# Substitutions in a minibinder against a Micrococcaceae GntR family regulator

The binder covers a mostly helical surface on a GntR family transcriptional regulator from Micrococcaceae. Leucines and tyrosines lie there among polar and charged side chains, many of them glutamates. The binder has 73 residues and approaches this surface with two helices.

Target sequence, possibly one domain of the protein: MVRQLTLTDVNELFDVRLCLETFAARMAAIRVAAGEPGGRLQELLDDTRQAIDDDRTDDVVRLSAAFHAEIVRLSGNRLLIESVKPLFGRMRWIFGLAHNRSNELQRDEHMELCNAILGGKAELAYTLAYSHIELGREPVLKGLAETLEP

Starting binder: SSIEEKLAETIETLERLIRQQKREIDENSKGGNGEKVERAKQELRSLRRALRRLKDLRRRRRRRRRRDDDDDD

Folding the sequences together gives this model.
């Protein structure tokens, strides 16, 4: 039994993600608009599609976490990049525990966000990142409700 | 409450971006920019989907709040 995380901890994690990842998405789009390369976002989406098609659930979880981490890396903010590493480690563990999430819907949301970032559309990228994270909160909490204490 | 304020703000931003995209589609359709039009239409569909889902979320949270605010002894 894992006693380190509670549902309250997961809620707080989502609050932090709403602050940090939305900022990172905006900055990544600004940097792409200024001529910086788009990194590995498209590759991660392609790999995720293949993992879903092959029913490789652990890879889908790993690739989802990698997608979010890549957005933060593309933000170019070194303090932010270092600061989120513990959060993403925890997030990957949480995603592995939360069963029956719609992998197709999640990948579609990642694709829309990727397109906004690669298109250099900072306000759209911020807004789609917010939407993606907030819409994910309730399904993750429901998937963990019988595993974690309140 | 701060989270609720950001949800409302995000919904307003999506509504603005949708209006913007509709105007862009109209303008580019008249100019014969087919590739731009199709890309803009795809983005419009994504924005509408996100808006619908966030409005549904806001409605569910408002109903939950009303039930929680109803008096019990």

All structures and effects on binding described here come from computational prediction, not from laboratory measurement. Every substitution is made in the binder, and each mutant is compared with the reference, the best design up to that point.

## R61→L

R61→L likely disfavors complex formation. In the starting design, R61 on the binder's second helix forms a salt bridge with target E134, although it also lies near the positive charge of target R137. Leucine cannot make that bridge, and the mutant has no reliably predicted binding position. The attraction apparently outweighs the repulsion, and the starting design remains the reference.

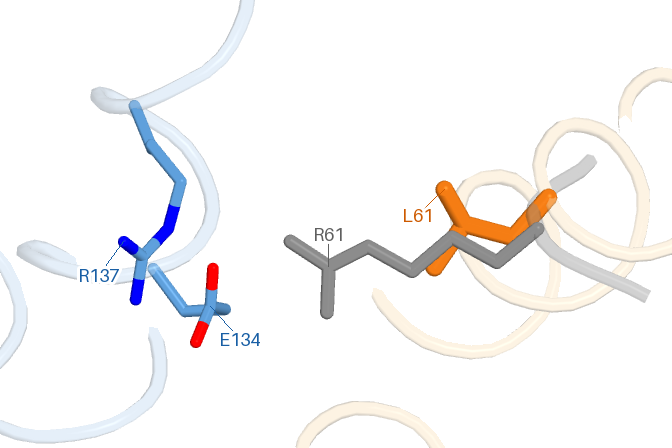
R61→L near target E134 and R137, with the old side chain in gray, the new one in orange and target residues in blue. Only one of the repeated predictions is pictured each time, with dashes for its possible hydrogen bonds; a bond that most other predictions lack is treated as absent in the text.

## L57→R

As a result of L57→R, predicted affinity decreases. L57, one turn earlier on the same helix, packs against target E134. Arginine might seem a natural partner for a glutamate, but the model cannot place this mutant with confidence. The position may need nonpolar contact more than a complementary charge, and leucine stays.

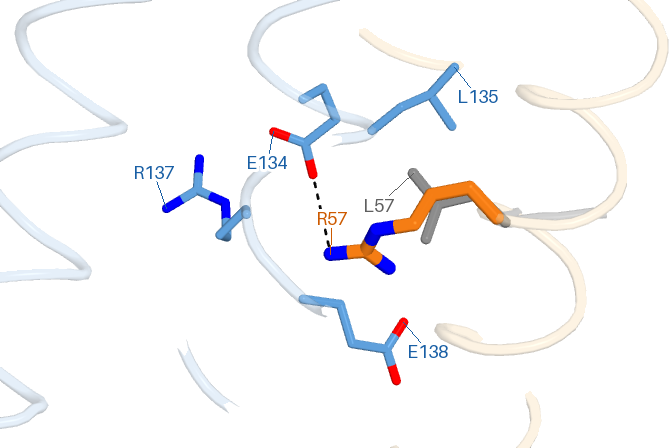
L57→R with target E134, L135, R137 and E138.

## T10→N

The modeled complex suggests that T10→N tightens binding relative to the reference. Both threonine and asparagine at this first-helix position rest against target Y130. The gains appear elsewhere: binder L17 now meets target E123, and binder L54 reaches Y130. The small polar amide may let both helices settle more closely onto the surface. This mutant becomes the reference.

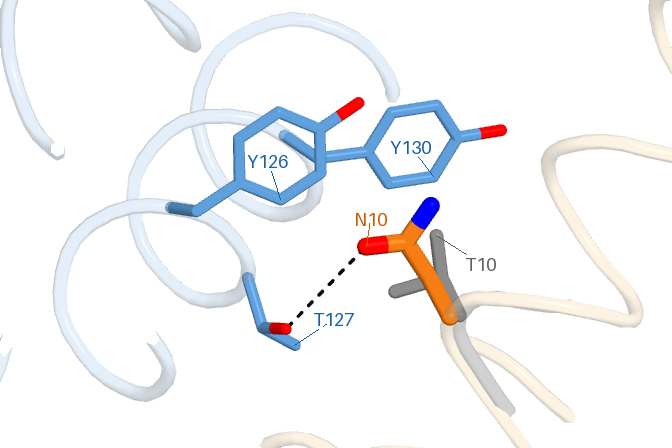
T10→N with target Y126, T127 and Y130.

## L57→Q

For the L57→Q mutant, predicted affinity falls sharply. In the new reference, L57 lies against both E134 and L135 of the target. Glutamine is similar in size but ends in a polar amide, and no dependable arrangement of the complex emerges. Together with the arginine result, this points to a need for hydrophobic contact beside L135. The substitution is dropped.

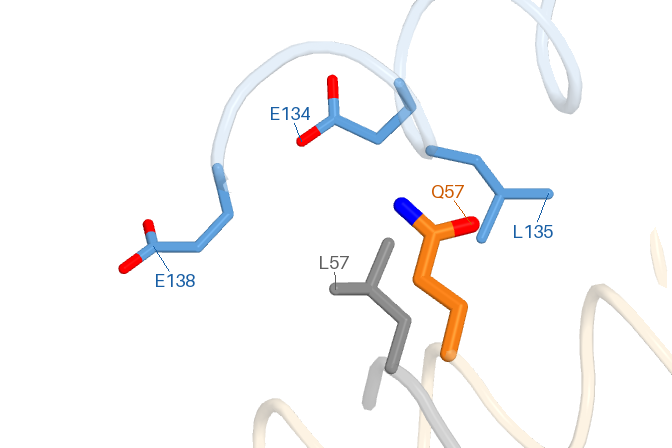
L57→Q with target E134, L135 and E138.

## Q20→E

Q20→E likely leaves complex formation about unaffected. Neither residue at this first-helix position makes lasting contact with the target, so the added charge has no direct partner. Binder L17 loses its packing against target E123, and binder R53 against target L105, at little apparent cost. The reference is unchanged.

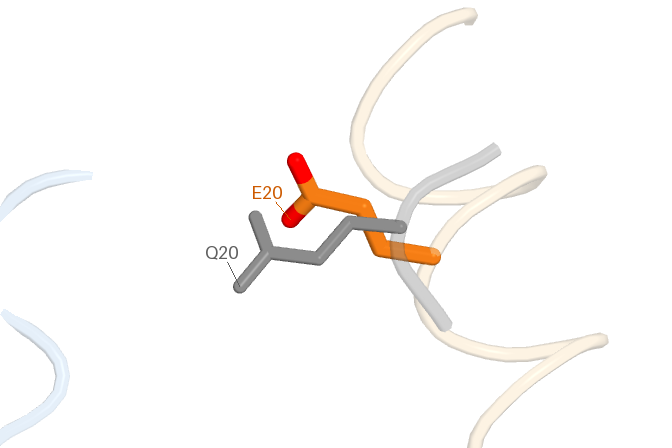
Q20→E, with no target residue close enough to be drawn.

## R53→F

With R53→F, predicted affinity decreases greatly. R53 on the second helix packs against target L105 and L135 and forms a salt bridge with target E109, despite the like charge of target R101 nearby. Phenylalanine keeps nonpolar bulk but lacks the charge and flexible reach, and the binder's placement becomes uncertain. The site seems to need more than hydrophobicity, so arginine is retained.

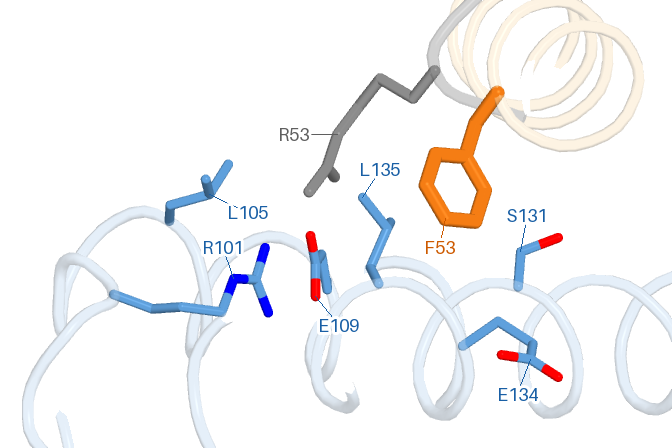
R53→F with target R101, L105, E109, S131, E134 and L135.

## R61→Y

The modeled complex suggests that R61→Y loosens binding. R61 has no persistent target contact in the present reference, and tyrosine only grazes target E134. The backbone hydrogen bond between binder L7 and target Y130 also disappears. Both leucine and tyrosine remove a positive charge near target E134 and E138, so a general electrostatic attraction may matter even without a fixed salt bridge. R61 stays.

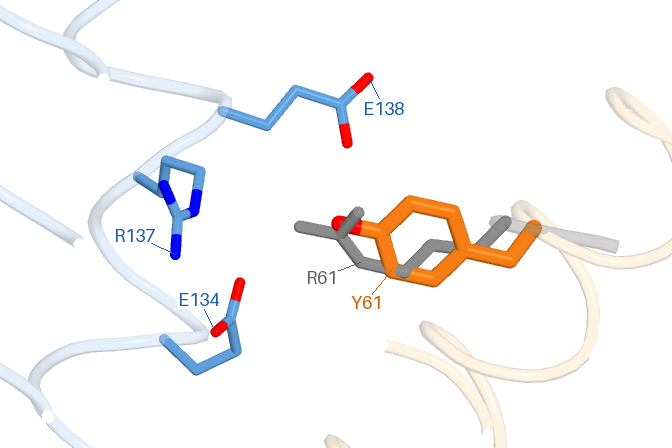
R61→Y with target E134, R137 and E138.

## I11→V/L14→T

For the I11→V/L14→T mutant, computed affinity falls. On the first helix, position 11 has no regular target contact with either residue, while T14 packs against target T127 as leucine does. Binder T13 loses its packing against target E123, and binder L17 against target L124. Binder R53 shifts its packing from target L105 to E109. This comparison cannot assign the decline to either substitution, and the pair is not adopted.

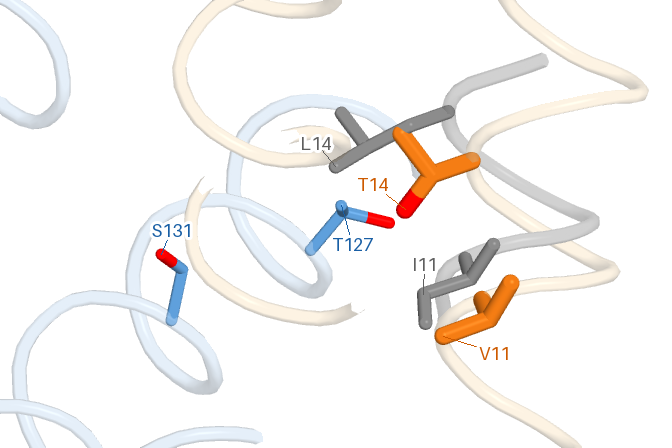
I11→V/L14→T with target T127 and S131.

## R16→K

R16→K likely disfavors complex formation. R16 on the first helix forms a salt bridge with target E123, whereas lysine, shorter but equally charged, finds no stable partner. More distant interactions also vanish: binder L7 with target Y130, binder R53 with target L105, and binder R64 with target E138. The cost may therefore reflect a broader shift of the binder as much as the missing bridge. Arginine is kept.

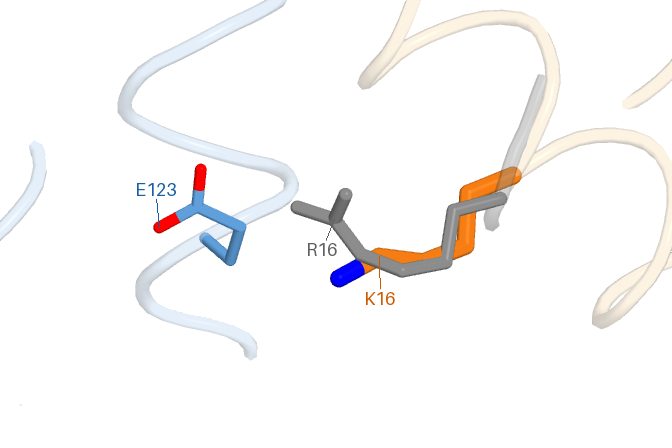
R16→K with target E123.

## R53→H

As a result of R53→H, expected affinity drops steeply, and the model settles on no clear binding mode. Histidine is short and mostly uncharged, so it is poorly suited to covering target L105 and L135 while pairing with target E109. The similar result with phenylalanine suggests that arginine's length and charge are hard to replace with a ring. The reference stands.

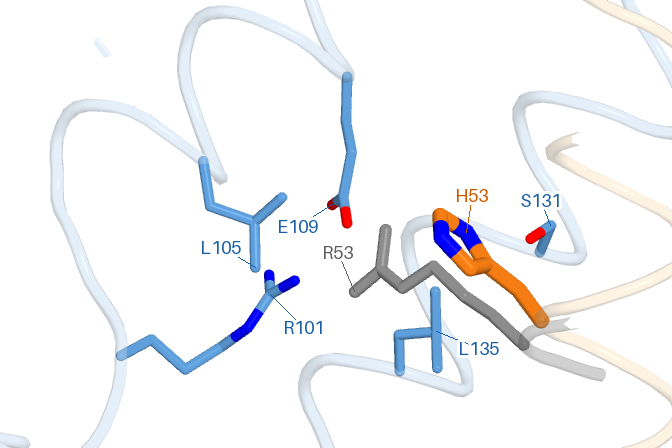
R53→H with target R101, L105, E109, S131 and L135.

## D69→R

The modeled complex suggests that D69→R makes little difference to binding. Position 69 lies near the binder's C-terminus, at the far end of the second helix, and neither side chain engages the target consistently. Even a charge reversal is tolerated this far from the contacts, but it is not carried forward.

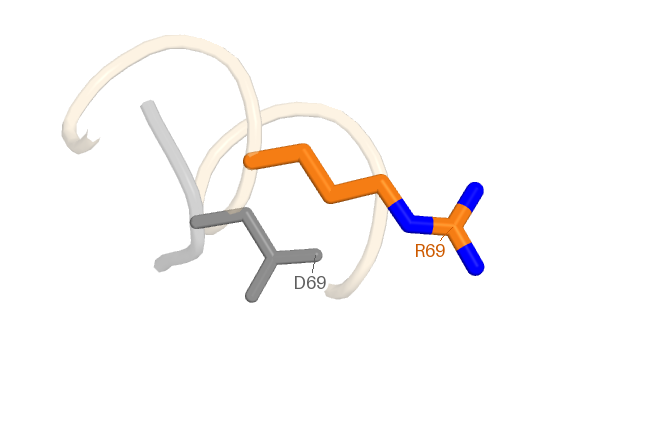
D69→R, with no target residue within drawing range.

## E43→G/L57→Q

For the E43→G/L57→Q mutant, predicted affinity falls far below that of the reference. Glycine removes the second-helix side chain that packs against and forms a salt bridge with target K121. Glutamine again replaces the leucine beside target E134 and L135, and the complex cannot be modeled with confidence. L57→Q alone already causes a large decline, so the effect of glycine remains unresolved. Neither is kept.

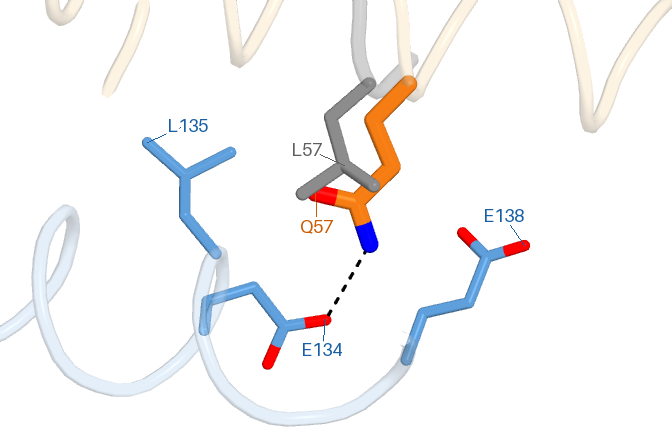
L57→Q in the double mutant, with target E134, L135 and E138.

## L57→V

L57→V likely disfavors complex formation. Valine makes only glancing contact with target E134 and L135, where leucine packs against both, and neighboring binder L54 also loses its contact with L135. Valine is hydrophobic but shorter, so the position appears to need reach as well as nonpolar character. Leucine remains.

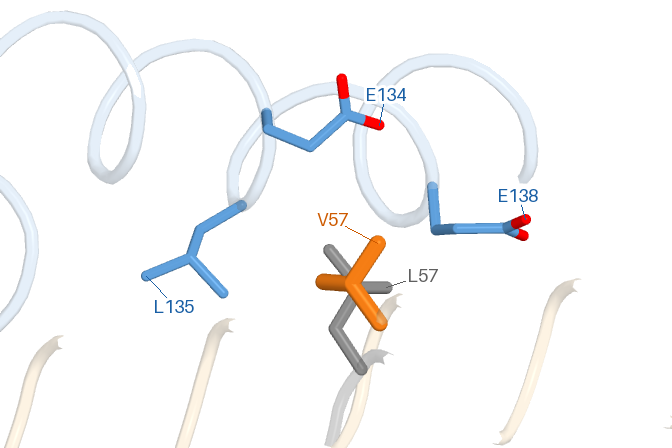
L57→V with target E134, L135 and E138.

## E43→L/L54→I

With E43→L/L54→I, predicted affinity decreases substantially. In the reference, binder E43 pairs with target K121, and binder L54 sits against target Y130, S131 and L135. The mutant has no trustworthy docked arrangement. Loss of the acidic group could be responsible, as could isoleucine's branching close to the second helix's backbone, but the two effects are not separated. Both substitutions are discarded.

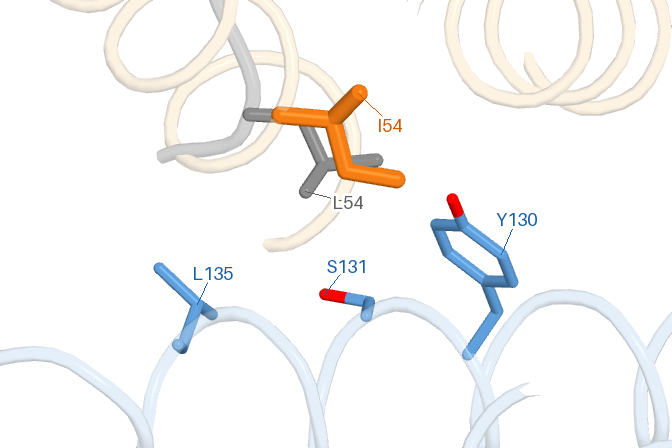
L54→I in the double mutant, with target Y130, S131 and L135.

## E43→D

The modeled complex suggests that E43→D leaves binding essentially unchanged. Aspartate preserves the salt bridge with target K121 and packs against target L124, whereas glutamate packs against K121 itself. Either length of acidic side chain appears adequate at this edge of the site. The reference keeps glutamate.

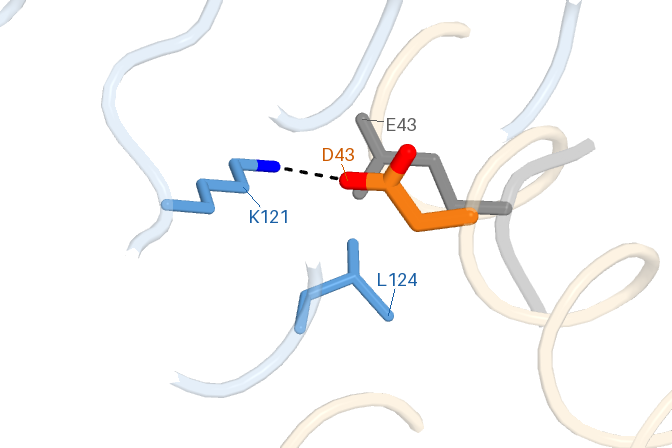
E43→D with target K121 and L124.

## T13→K/L17→V

For the T13→K/L17→V mutant, predicted affinity stays roughly level. On the first helix, K13 gives up threonine's packing against target E123 and approaches the like charge of target R26. V17 keeps leucine's contact with target L124 but not with E123. The salt bridges from binder R16 to target E123 and from binder E43 to target K121 are lost, as is the packing of binder L47 against L124. The contacts do not explain why so many losses cost so little. The reference is unchanged.

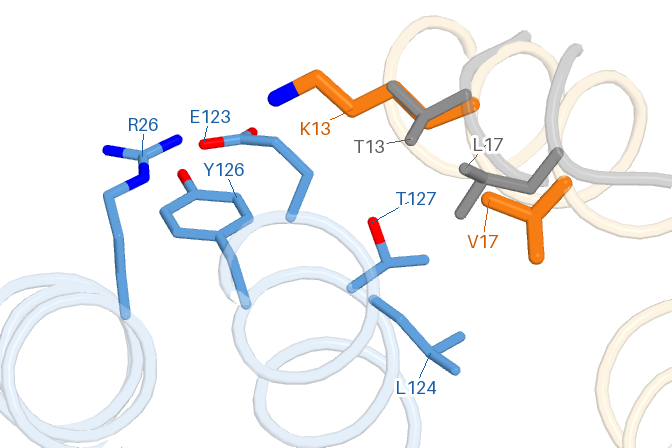
T13→K/L17→V with target R26, E123, L124, Y126 and T127.

## L14→T

L14→T likely favors complex formation. Threonine touches target T127 only lightly, where leucine packs against it, and binder L17 moves from target L124 onto T127. A smaller, polar residue may suit the neighboring target hydroxyl and make room for L17. Since I11→V/L14→T fares worse against the same reference, valine is the probable liability in that pair. L14→T becomes the new reference.

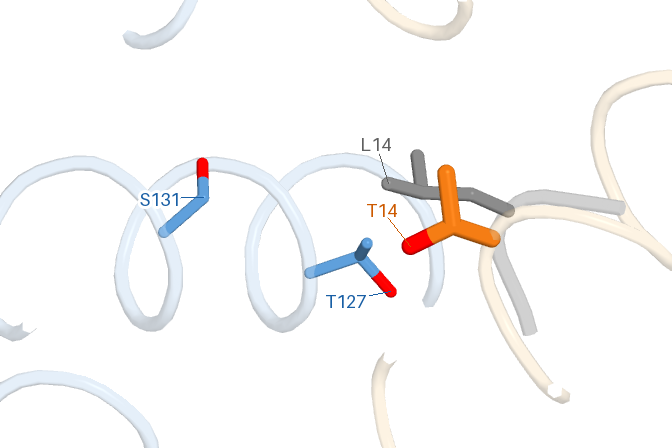
L14→T with target T127 and S131.

## N10→W

As a result of N10→W, computed affinity decreases sharply. Binder N10 packs against target Y130, and with tryptophan in its place the model gives no credible position for the binder. Threonine and asparagine both fit here, which suggests that the large indole ring crowds the tyrosine instead of stacking on it. Asparagine is retained.

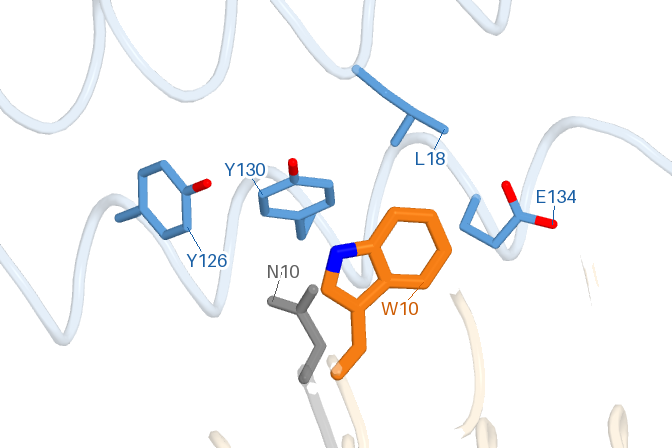
N10→W with target L18, Y126, Y130 and E134.

## I3→R/T13→I

The modeled complex suggests that I3→R/T13→I tightens binding greatly. I3, at the start of the first helix, has no sustained target contact in the reference. R3 packs against target N11 and forms a salt bridge with target D15, although it lies near target R137. I13 brushes target Y126 and T127, replacing threonine's contact with target E123. Binder R61 gains a salt bridge with target E138, while binder R16 loses its bridge to E123.

The new anchor at D15 is a plausible source of the gain, but neither substitution is tested alone. Both are carried forward.

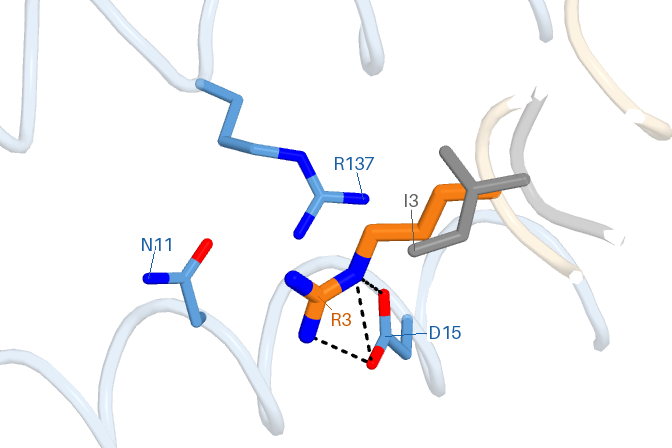
I3→R in the double mutant, with target N11, D15 and R137.

## The resulting design

The best design overall carries I3→R/T10→N/T13→I/L14→T, all on the first helix. Its interface is modeled with confidence, and it is predicted to bind far better than the starting design.

Final binder: SSREEKLAENIEITERLIRQQKREIDENSKGGNGEKVERAKQELRSLRRALRRLKDLRRRRRRRRRRDDDDDD

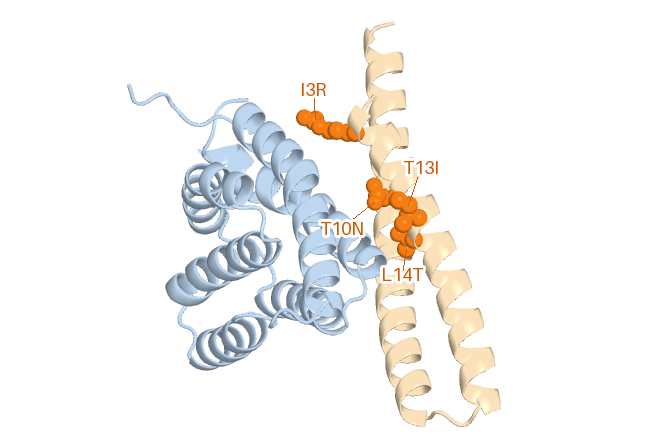
The final complex, with the target in pale blue, the binder in pale orange and side chains that differ from the start as orange spheres.

## What the target favors in a binder

The predictions favor a leucine core bordered by complementary charges. Binder L54 covers target Y130, S131 and L135, and binder L57 adds hydrophobic contact with L135. Nearby, binder L17 lies against target E123 and T127, and binder L47 against target L124.

On the second helix, the models favor arginine at 53, where it packs against target L135 and pairs with target E109, and at 61, facing target E134 and E138. Binder R49, R60 and R64 supply further salt bridges to target E112 and E138, although they are not varied here. Either acidic residue at binder position 43 can pair with target K121.

On the first helix, small polar side chains are preferred at the center: N10 against target Y130, and T14, which hydrogen-bonds to target T127 in the final model. Binder L7 adds a backbone hydrogen bond with Y130. Arginine at 3, reaching target D15, is favored in combination with isoleucine at 13.

The predictions argue against polar, charged or shorter residues at binder position 57, rings at 53, uncharged residues at 61 and a bulky aromatic at 10. Lysine at 16 and, probably, valine at 11 are also unfavorable. The charge changes at 20 and 69, away from the interface, offer no expected benefit.